Student: The target is the RecG wedge domain-containing protein from Phormidium ambiguum IAM M-71, and the binder is a nanobody of 116 residues. I have both sequences, each numbered straight along the chain shown, so the nanobody numbers don't follow an antibody scheme.
Target: MLGINHSDAKKLTELGLNTITDLLYYFPREHLSILRTRISEARTGEYVTIAGKIVNHVIFDCRKKPKLTLQKWIVRDKTGRITCTQFYNHSYYRSQQWRVEQYELYNPGAIVLVTGKVKQDK
Starting binder: QVQLQESGGGLVQAGGSLRLSCVASGRLSDDNYTVWFRQAPGKERKFVAAIAGRRQFYAESVKGRFTISRDNAKNTVHLQMNSLKPEDTAVYYCHSYDEDTLEFYWGKGTQVTVSS

Co-folded model of the target and the binder:
Amino acid sequence: MLGINHSDAKKLTELGLNTITDLLYYFPREHLSILRTRISEARTGEYVTIAGKIVNHVIFDCRKKPKLTLQKWIVRDKTGRITCTQFYNHSYYRSQQWRVEQYELYNPGAIVLVTGKVKQDK
Amino acid sequence: QVQLQESGGGLVQAGGSLRLSCVASGRLSDDNYTVWFRQAPGKERKFVAAIAGRRQFYAESVKGRFTISRDNAKNTVHLQMNSLKPEDTAVYYCHSYDEDTLEFYWGKGTQVTVSS
């Protein structure tokens, strides 16, 4: 199963956009199909941007690496689902404030752009 | 296959308390991560509380009133809700991530209604 590593997620409301259709109008010089990769079209090794809806979002501390925190988004579009992961190697990301802010930002149903490298998921 | 089931919802007057439970049908590891969300009519699902390992996290709107806890012997996560307000009215959902199985699970939700 393919995933996206080193994911940078940006919620559409942070851009002043409320739907995927709004995103299409946000990029008038570029076709969304050129900027955005559909999940089913992602290929290992490519650096891609996907657009979709958050199905799940979790943040957890790695039990064996005390400064490592992982953030995962499961994102779907009409063609599939993909797990997007970001890695943080600093104890700051274990803070209550940062963690709560992330949980409040990335609610299920929120529409996001996620940019990162496609990799084989285990 | 693991499934989650919420219980403990209902109708309560403002200032009252409810205890929600999220029970897994299969065994989850001790390192699973459970998050409660709530969804009011016409609104998106909003974060309420999470338990990850030994740490608990709360949305600002519920901090000091709600407590999340885990009973690993019963494969259950609880959400104790005190000092309930009408704005707490919503369907409450639990979801879990199990780091050992790499699986995500959702419950079907339980209604909480707080009357003024």
């Amino acid at each position: 199963m393919l995933g996206i590593n080193h994911s940078d997620a940006k919620k559409l409301t942070e851009l002043g956009l409320n739907t995927i259709t709004d995103l299409l109008y946000y990029f008038p010089r570029e076709h969304l199909s050129i900027l955005r990769t559909r999940i089913s079209e992602a290929r290992t090794g490519e650096y891609v941007t996907i657009a979709g809806k958050i199905v799940n979002h979790v943040i957890f501390d790695c039990r064996k690496k005390p400064k490592l925190t992982l953030q995962k988004w499961i994102v779907r579009d009409k063609t599939g689902r993909i797990t997007c992961t970001q890695f943080y190697n600093h104890s700051y990301y274990r803070s209550q404030q940062w963690r709560v802010e992330q949980y409040e930002l990335y609610n299920p149903g929120a529409i996001v752009l996620v940019t990162g490298k496609v990799k084989q998921d285990k | 296959q693991v499934q989650l089931q919420e219980s403990g919802g209902g109708l309560v007057q403002a200032g009252g308390s409810l205890r929600l439970s999220c029970v897994a049908s299969g065994r989850l590891s001790d390192d699973n991560y459970t998050v409660w969300f709530r969804q009011a009519p016409g609104k998106e699902r909003k974060f309420v509380a999470a338990i990850a390992g030994r740490r608990q996290f709360y949305a600002e709107s519920v901090k000091g009133r709600f407590t999340i806890s885990r009973d690993n012997a019963k494969n259950t996560v609880h959400l104790q809700m005190n000092s309930l307000k009408p704005e707490d009215t919503a369907v409450y959902y639990c979801h879990s991530y199990d780091e050992d199985t790499l699986e995500f699970y959702w419950g079907k939700g339980t209604q909480v209604t707080v009357s003024s």
Where on the target does the binder sit, and how solid is that picture?

Tutor: The site has three parts. One is a helix running from Arg94 to Glu104, rich in arginine. The second is a strand surface with Val58, Phe60, Lys72 and Ile74, and the third is a set of loops holding Asn56, Arg63 and Pro108. CDR2 of the binder faces the helix, while CDR1 and CDR3 cover the strands. Every structure and every verdict on binding here is computed; nothing is measured in a laboratory.

Student: The starting design is the first parent. Could you give me your verdict on R55E + Y97F: a predicted help, a hindrance, or neither?

Tutor: A hindrance, by prediction, so the parent stays. In CDR2, the binder's Arg55 forms a salt bridge with target Asp61 and hydrogen-bonds to the backbone of target Arg94. Glu55 loses both and sits near Asp61 with the same negative charge, a likely source of repulsion. In CDR3, Phe97 still touches target Val58 and Phe60 but no longer Lys72. The two mutations come together, so neither can be blamed alone.

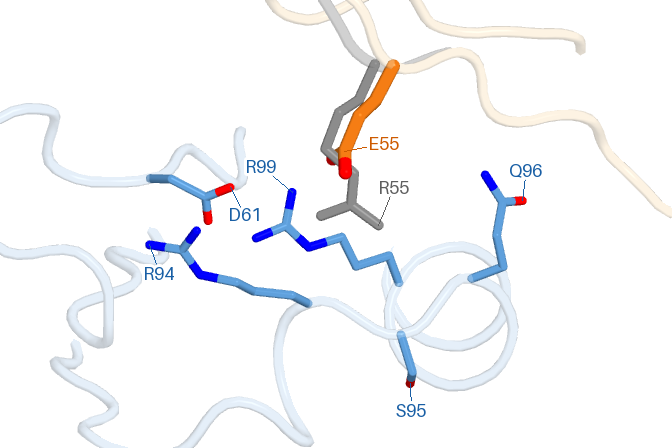
R55E in close-up, with the old side chain gray, the new one orange, and target residues Asp61, Arg94, Ser95, Gln96 and Arg99 blue. In every panel, a dashed line is a polar contact in that particular model; a bond that most other predictions lack is treated as absent in the text.

Student: I'd be obliged if you could tell me whether F57E + H95I + F104Y improves the predicted affinity for the target.

Tutor: No, predicted affinity drops steeply, and the parent stays. In the parent, Phe57 of CDR2 lies against the target helix at Gln96, Arg99, Val100 and Tyr103. In CDR3, His95 hydrogen-bonds to target Asn56, and Phe104 rests on Asn56, Val58 and Ile74. The model can't place this variant reliably, so there are no new contacts to read. One plausible factor is that Glu57 gives up a broad aromatic surface, but the trio can't be untangled.

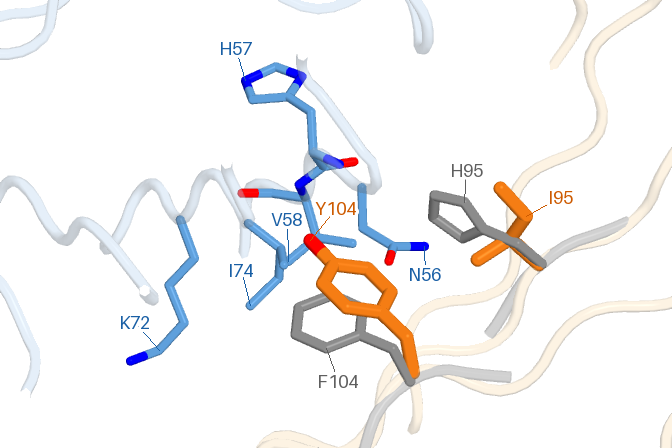
F104Y and H95I laid onto the earlier design's pose, near target residues Asn56, His57, Val58, Lys72 and Ile74.

Student: Any predicted binding penalty from R54E + F57Y?

Tutor: None; it's a predicted bonus, and this candidate becomes the parent. Residue 54 has no steady target contact before or after. Tyr57 still covers target Gln96 and Arg99, and it adds hydrogen bonds to Arg99 and to the backbone of Arg94. Tyrosine keeps the aromatic ring and brings a polar hydroxyl, which probably suits this mixed surface. Some contacts go: Arg55 loses its bond to the Arg94 backbone, and His95 its bond to Asn56. R54E may still contribute in a way the contacts don't show.

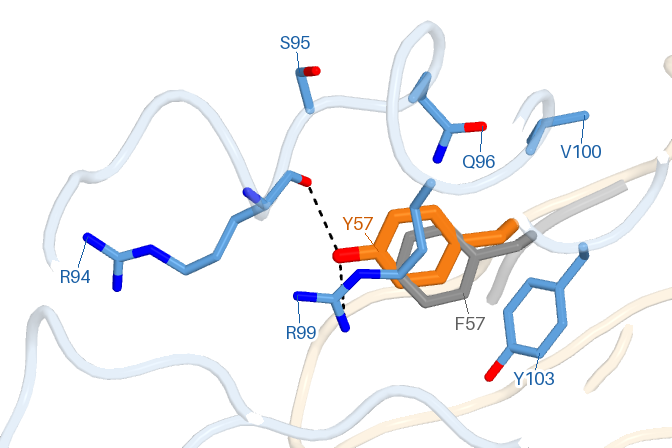
F57Y beside target residues Arg94, Ser95, Gln96, Arg99, Val100 and Tyr103.

Student: Identify the predicted impact of R55K + Q56I on binding strength.

Tutor: Predicted binding strength falls sharply, so the parent stays. Arg55 lies against target Arg94 despite their like charges, whereas Lys55 only just reaches target Asp61. Residue 56 keeps its hydrogen bond to target Gln96, because the binder's backbone makes it, not the side chain. Elsewhere, Tyr33 loses its bond to the Asp61 backbone, and Phe47 its contact with Val100. These losses look too modest to explain so large a fall.

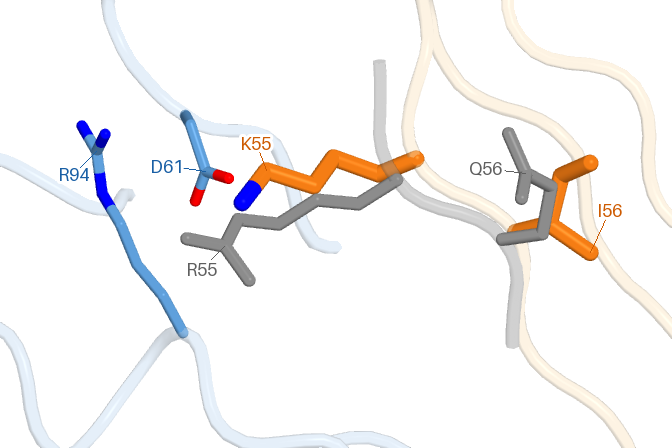
R55K and Q56I, with target residues Asp61 and Arg94.

Student: What about Y33F + F104E: a predicted help, a hindrance, or neither?

Tutor: A large hindrance, by prediction, and the parent stays. Tyr33, in CDR1, touches target Phe60 and hydrogen-bonds to the backbone of Asp61; Phe33 keeps only the first. Phe104 covers target Asn56, Val58 and Ile74, while Glu104 holds on to Asn56 alone, though with a hydrogen bond. A charged side chain is probably a poor replacement beside Val58 and Ile74, but the pair isn't separated here.

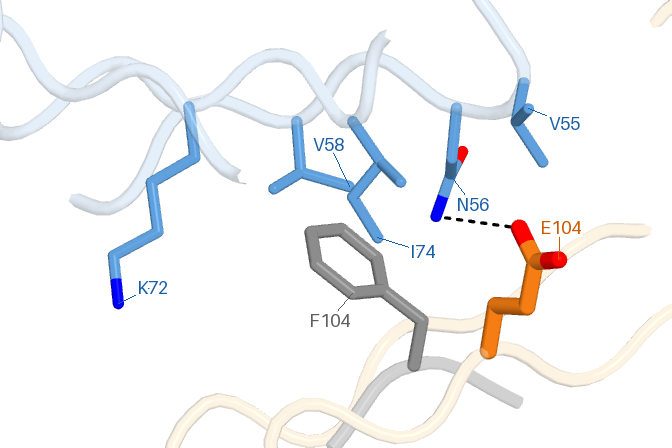
F104E among target residues Val55, Asn56, Val58, Lys72 and Ile74.

Student: Does D31E + A52W + F104L improve the predicted affinity?

Tutor: No, predicted affinity drops a long way, and the parent stays. Glu31 keeps the salt bridge that Asp31 makes with target Arg63. Trp52, in CDR2, gains contact with target Phe60 and Asp61, where Ala52 only grazes Arg99. Leu104 keeps Asn56 and Ile74 but loses Val58, and Tyr33 loses its bond to the Asp61 backbone. Leucine's smaller, non-aromatic side chain may fill the position less well, though bulky Trp52 could equally be at fault.

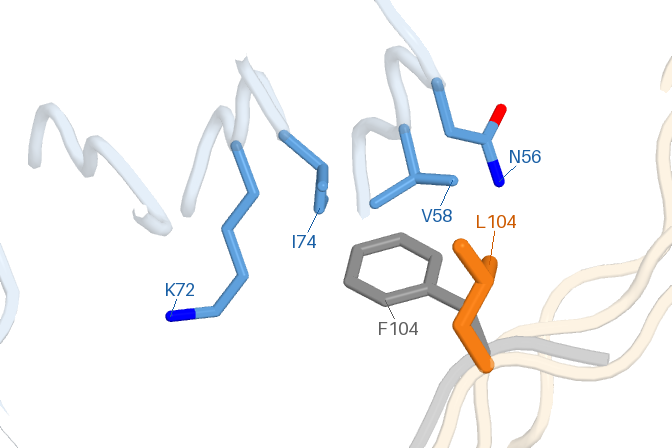
F104L near target residues Asn56, Val58, Lys72 and Ile74.

Student: Any predicted penalty from D31N + Y33P?

Tutor: None; a bonus is predicted, and this candidate becomes the parent. On paper it gives things up: Asn31 has lost the charge that pairs with target Arg63 and only skims it, and Pro33 can't make Tyr33's bond to the Asp61 backbone. In return, Pro33 touches Val58 as well as Phe60, and Phe104 now reaches Lys72. A compact, nonpolar proline may simply suit that greasy patch, but the two mutations share the credit.

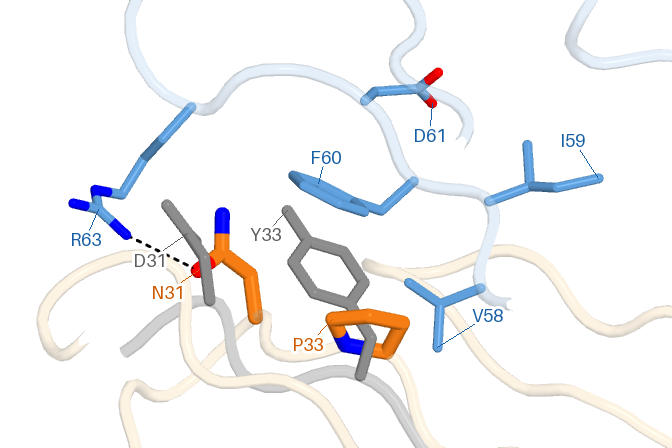
Y33P and D31N, with target residues Val58, Ile59, Phe60, Asp61 and Arg63.

Student: Identify the predicted impact of V35S + Y57E on binding strength.

Tutor: It's essentially unaffected in the prediction, so the parent stays. Val35, in CDR1, touches target Tyr103, and Ser35 has no steady contact. Glu57 loses Tyr57's hydrogen bonds and its contact with Arg94, but still lies against Gln96, Arg99 and Val100. Its negative charge near the positive Arg99 may offset some of the loss.

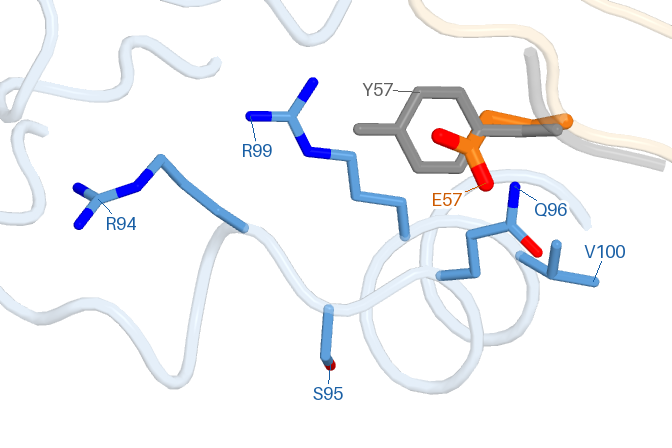
Y57E facing target residues Arg94, Ser95, Gln96, Arg99 and Val100.

Student: And P33Y + F104V: would you predict a help, a hindrance, or neither?

Tutor: A large hindrance is predicted, and the parent stays. Tyr33 recovers the bond to the target's Asp61 backbone but loses Val58. Val104 keeps Asn56 and Ile74 and loses Lys72 and Thr83. Glu99 and Asp100, both in CDR3, also lose their salt bridges with target Arg63. Valine is much smaller than phenylalanine and probably covers too little, though P33Y may do harm as well.

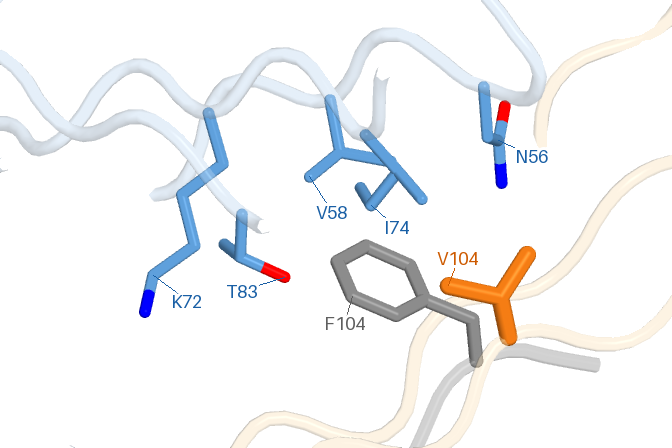
F104V near target residues Asn56, Val58, Lys72, Ile74 and Thr83.

Student: Does P33N + Y97R + L102N improve the predicted affinity?

Tutor: No, it drops in the prediction, and the parent stays. Asn33 hydrogen-bonds to the backbone of target Ile59 and still touches Phe60, but loses Val58. Arg97 keeps only Phe60, where Tyr97 also covers Val58 and Lys72. Asn102, in CDR3, gives up Leu102's contact with target Lys122. Putting a positive arginine near positive Lys72 is a likely problem, but three mutations share the result.

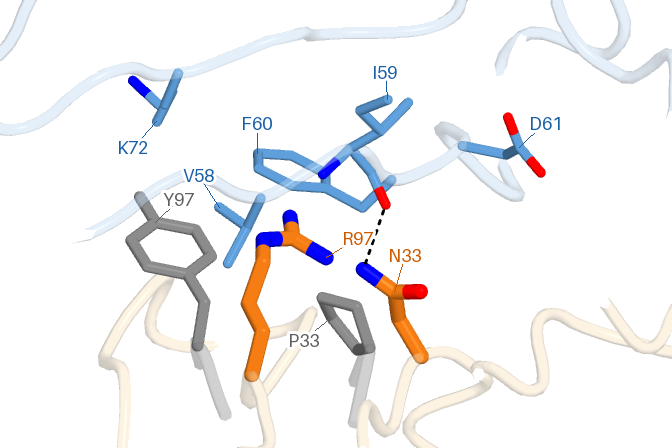
P33N and Y97R, with target residues Val58, Ile59, Phe60, Asp61 and Lys72.

Student: Any predicted penalty from R55H + Y57F?

Tutor: None, and no bonus either, so the parent stays. His55 has no steady contact, where Arg55 lies against the like-charged Arg94 of the target. Phe57 loses both of Tyr57's hydrogen bonds and its contact with Arg94, yet stays on Gln96 and Arg99. The retained aromatic ring may be doing most of the work at 57.

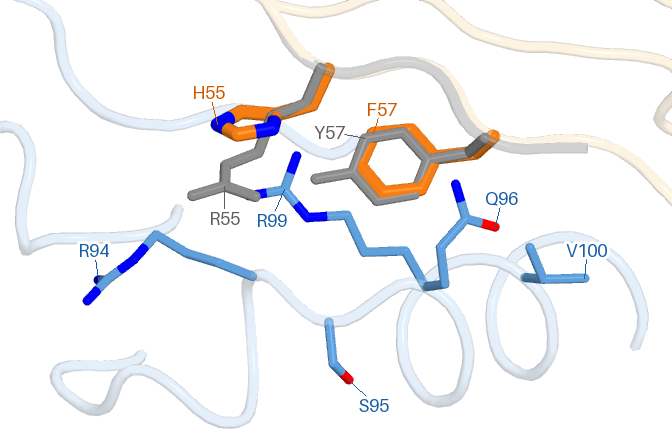
Y57F and R55H beside target residues Arg94, Ser95, Gln96, Arg99 and Val100.

Student: Identify the predicted impact of S29A + Y97S + L102R on binding strength.

Tutor: Predicted binding strength decreases, and the parent stays. Ser29, in CDR1, only grazes target Arg63, and Ala29 doesn't reach it steadily. Ser97 keeps Val58 and Phe60 but loses Lys72. Arg102 swaps Leu102's contact with Lys122 for a position near Lys72, where two positive charges probably repel. Losing the broad ring at 97 may matter too; the trio doesn't tell us which dominates.

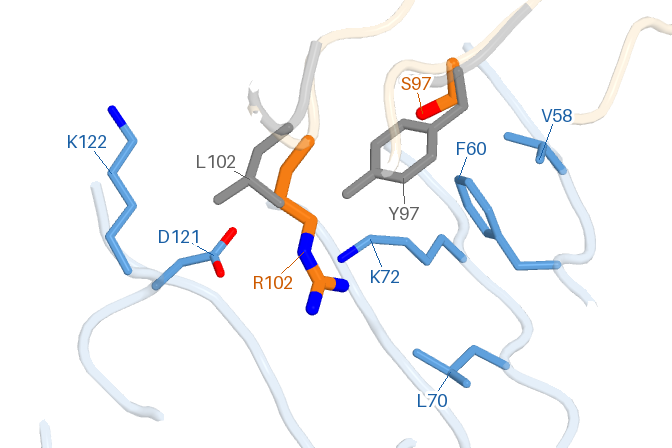
Y97S and L102R near target residues Val58, Phe60, Leu70, Lys72, Asp121 and Lys122.

Student: Your verdict on L28I + N32L + R55P: a predicted help, a hindrance, or neither?

Tutor: A help, by prediction, and this candidate becomes the parent. Residues 28 and 32, both in CDR1, have no steady target contact before or after. Pro55 has none either, so Arg55's contact with target Arg94 disappears, and their like charges no longer face each other. That relief may help, although R55H also removes the clash and, paired with Y57F, brings no gain. Elsewhere, Ser29 now hydrogen-bonds to Arg63, Val35 touches Val58, and Phe37 reaches His57.

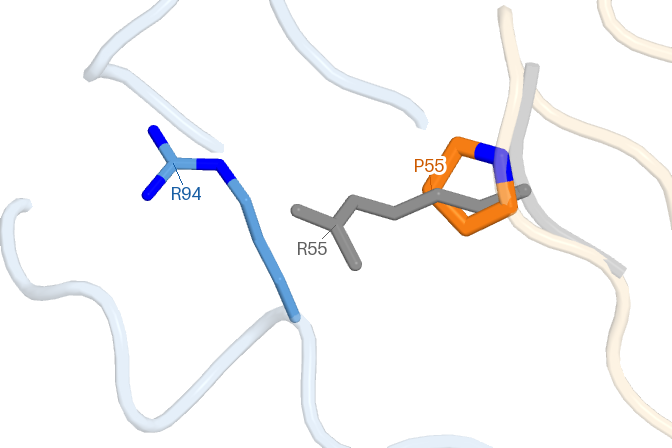
R55P and target residue Arg94.

Student: Does V35Y + Y57A + F104W improve the predicted affinity?

Tutor: No, predicted affinity drops steeply, and the parent stays. Tyr35 gains hydrogen bonds to target Tyr103 and to the backbone of Ile59. Trp104 adds His57 but loses Thr83. Ala57 only grazes the helix and loses Tyr57's hydrogen bonds, while Pro33 loses both Val58 and Phe60. Alanine is probably too small to cover the helix, but the larger side chains at 35 and 104 may also disturb the fit.

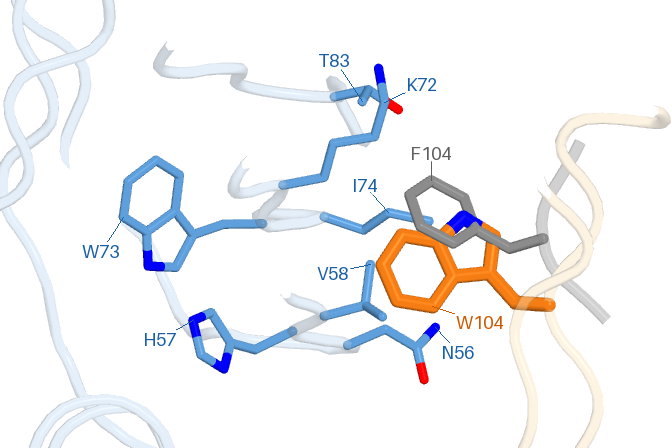
F104W in the V35Y + Y57A + F104W candidate, with target residues Asn56, His57, Val58, Lys72, Trp73, Ile74 and Thr83.

Student: Any predicted penalty from V35T + D100Y + F104W?

Tutor: Yes, a penalty is predicted, and the parent stays. Thr35 only skims Tyr103 and loses Val58. Tyr100 has no steady contact, where Asp100 forms a salt bridge with target Arg63; losing that charge pair is a plausible cost. Trp104 again gains His57 and loses Thr83. Ser29's bond to Arg63 goes too, and no single mutation is isolated.

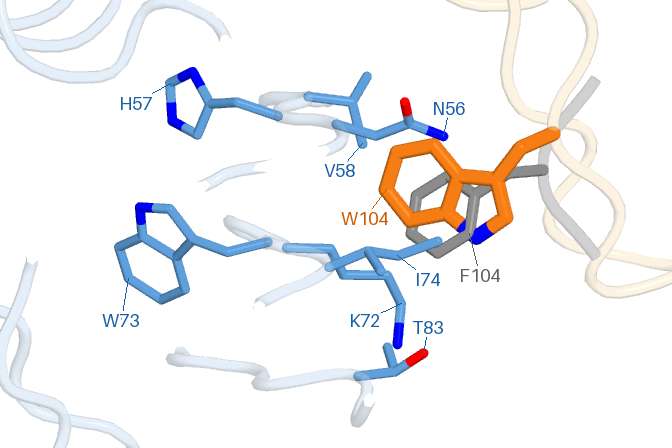
F104W in the V35T + D100Y + F104W candidate, with target residues Asn56, His57, Val58, Lys72, Trp73, Ile74 and Thr83.

Student: Identify the predicted impact of S29D + S96I on binding strength.

Tutor: It decreases in the prediction, so the parent stays. Asp29 replaces Ser29's hydrogen bond to target Arg63 with a salt bridge, which looks like a gain on its own. Ile96, in CDR3, loses a marginal touch on Val58. Meanwhile Val35 loses Val58, Phe37 loses His57, and Lys46 loses Asn107. Those scattered losses may outweigh the new charge pair, but the contacts don't settle it.

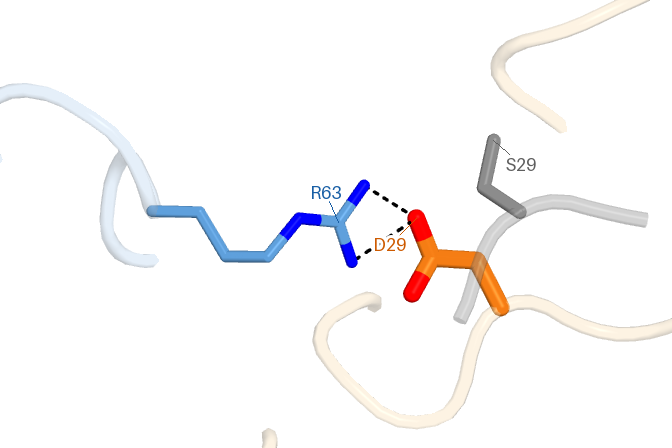
S29D and target residue Arg63.

Student: And S29L + Y57L: a predicted help, a hindrance, or neither?

Tutor: Neither, really, by prediction; the parent stays. Leu29 loses the hydrogen bond to target Arg63. Leu57 loses Tyr57's hydrogen bonds and its contact with Arg94, but covers Gln96, Arg99, Val100 and Tyr103. A sizeable nonpolar side chain apparently makes up for much of what tyrosine offers there.

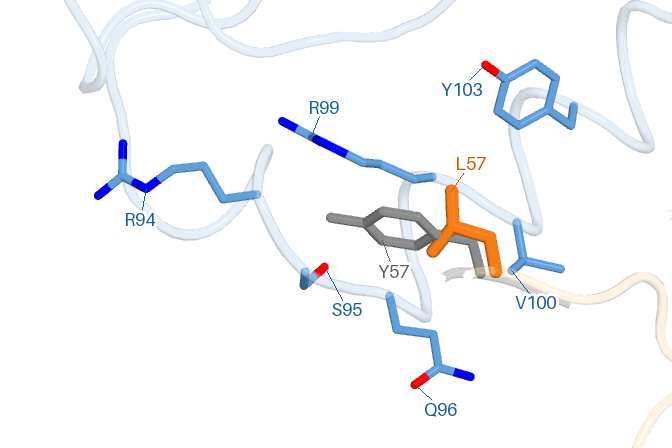
Y57L beside target residues Arg94, Ser95, Gln96, Arg99, Val100 and Tyr103.

Student: Does S29F + Y97F improve the predicted affinity?

Tutor: No, it holds steady in the prediction, and the parent stays. Phe29 loses the bond to target Arg63. Phe97 keeps all of Tyr97's contacts, with Val58, Phe60 and Lys72, so the ring probably matters more than the hydroxyl.

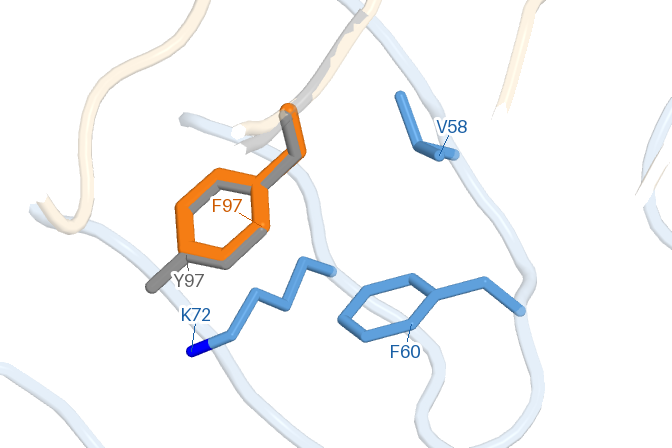
Y97F near target residues Val58, Phe60 and Lys72.

Student: Which design is best overall, then?

Tutor: The one carrying L28I + D31N + N32L + Y33P + R54E + R55P + F57Y relative to the start. It's predicted to bind far better than the starting design, with a confidently modelled interface.
Final binder: QVQLQESGGGLVQAGGSLRLSCVASGRISDNLPTVWFRQAPGKERKFVAAIAGEPQYYAESVKGRFTISRDNAKNTVHLQMNSLKPEDTAVYYCHSYDEDTLEFYWGKGTQVTVSS

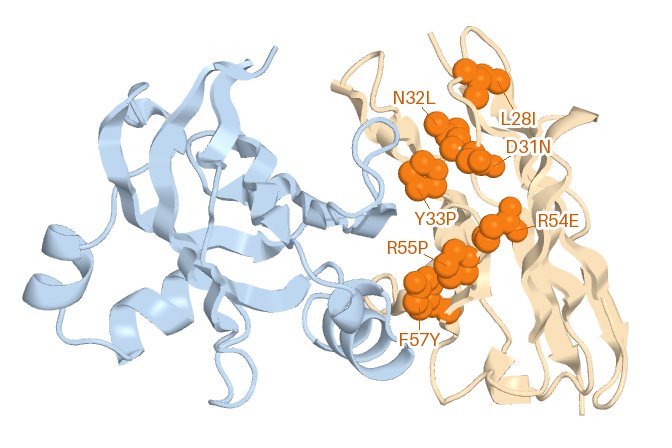
The whole final complex, with the target pale blue, the binder pale orange, and the side chains that differ from the start shown as orange spheres.

Student: What does this target want from a binder?

Tutor: The predictions favor a large aromatic side chain at 104, against Asn56, Val58, Lys72 and Ile74. Phenylalanine is the best choice seen: candidates with Tyr, Trp, Leu, Val or Glu there all fall, though always with other mutations alongside. At 97, keep an aromatic ring over Val58, Phe60 and Lys72. Phe holds steady in the final background, while candidates with Arg or Ser fall.

Position 57 needs reach along the helix from Arg94 to Tyr103. Tyr is in the best design, and Phe, Leu and even Glu appear in candidates that hold steady. Glu also appears in one that collapses, and Ala in another.

At 33, compact Pro beside Val58 and Phe60 is favored over Tyr or Asn, with the usual doubt about shared credit. At 55, avoid a charge: Glu sits near Asp61, Arg faces Arg94, and the Lys candidate falls badly. Pro is in the best design.

For Arg63, acids at 99 and 100 supply salt bridges, and the candidate that loses Asp100 falls. More charge isn't automatically better, though: Asp31 is replaced in a candidate that improves, and Asp29 arrives in one that declines. Finally, leave Val35 alone. Ser is tolerated in one pairing, but the Thr and Tyr candidates fall.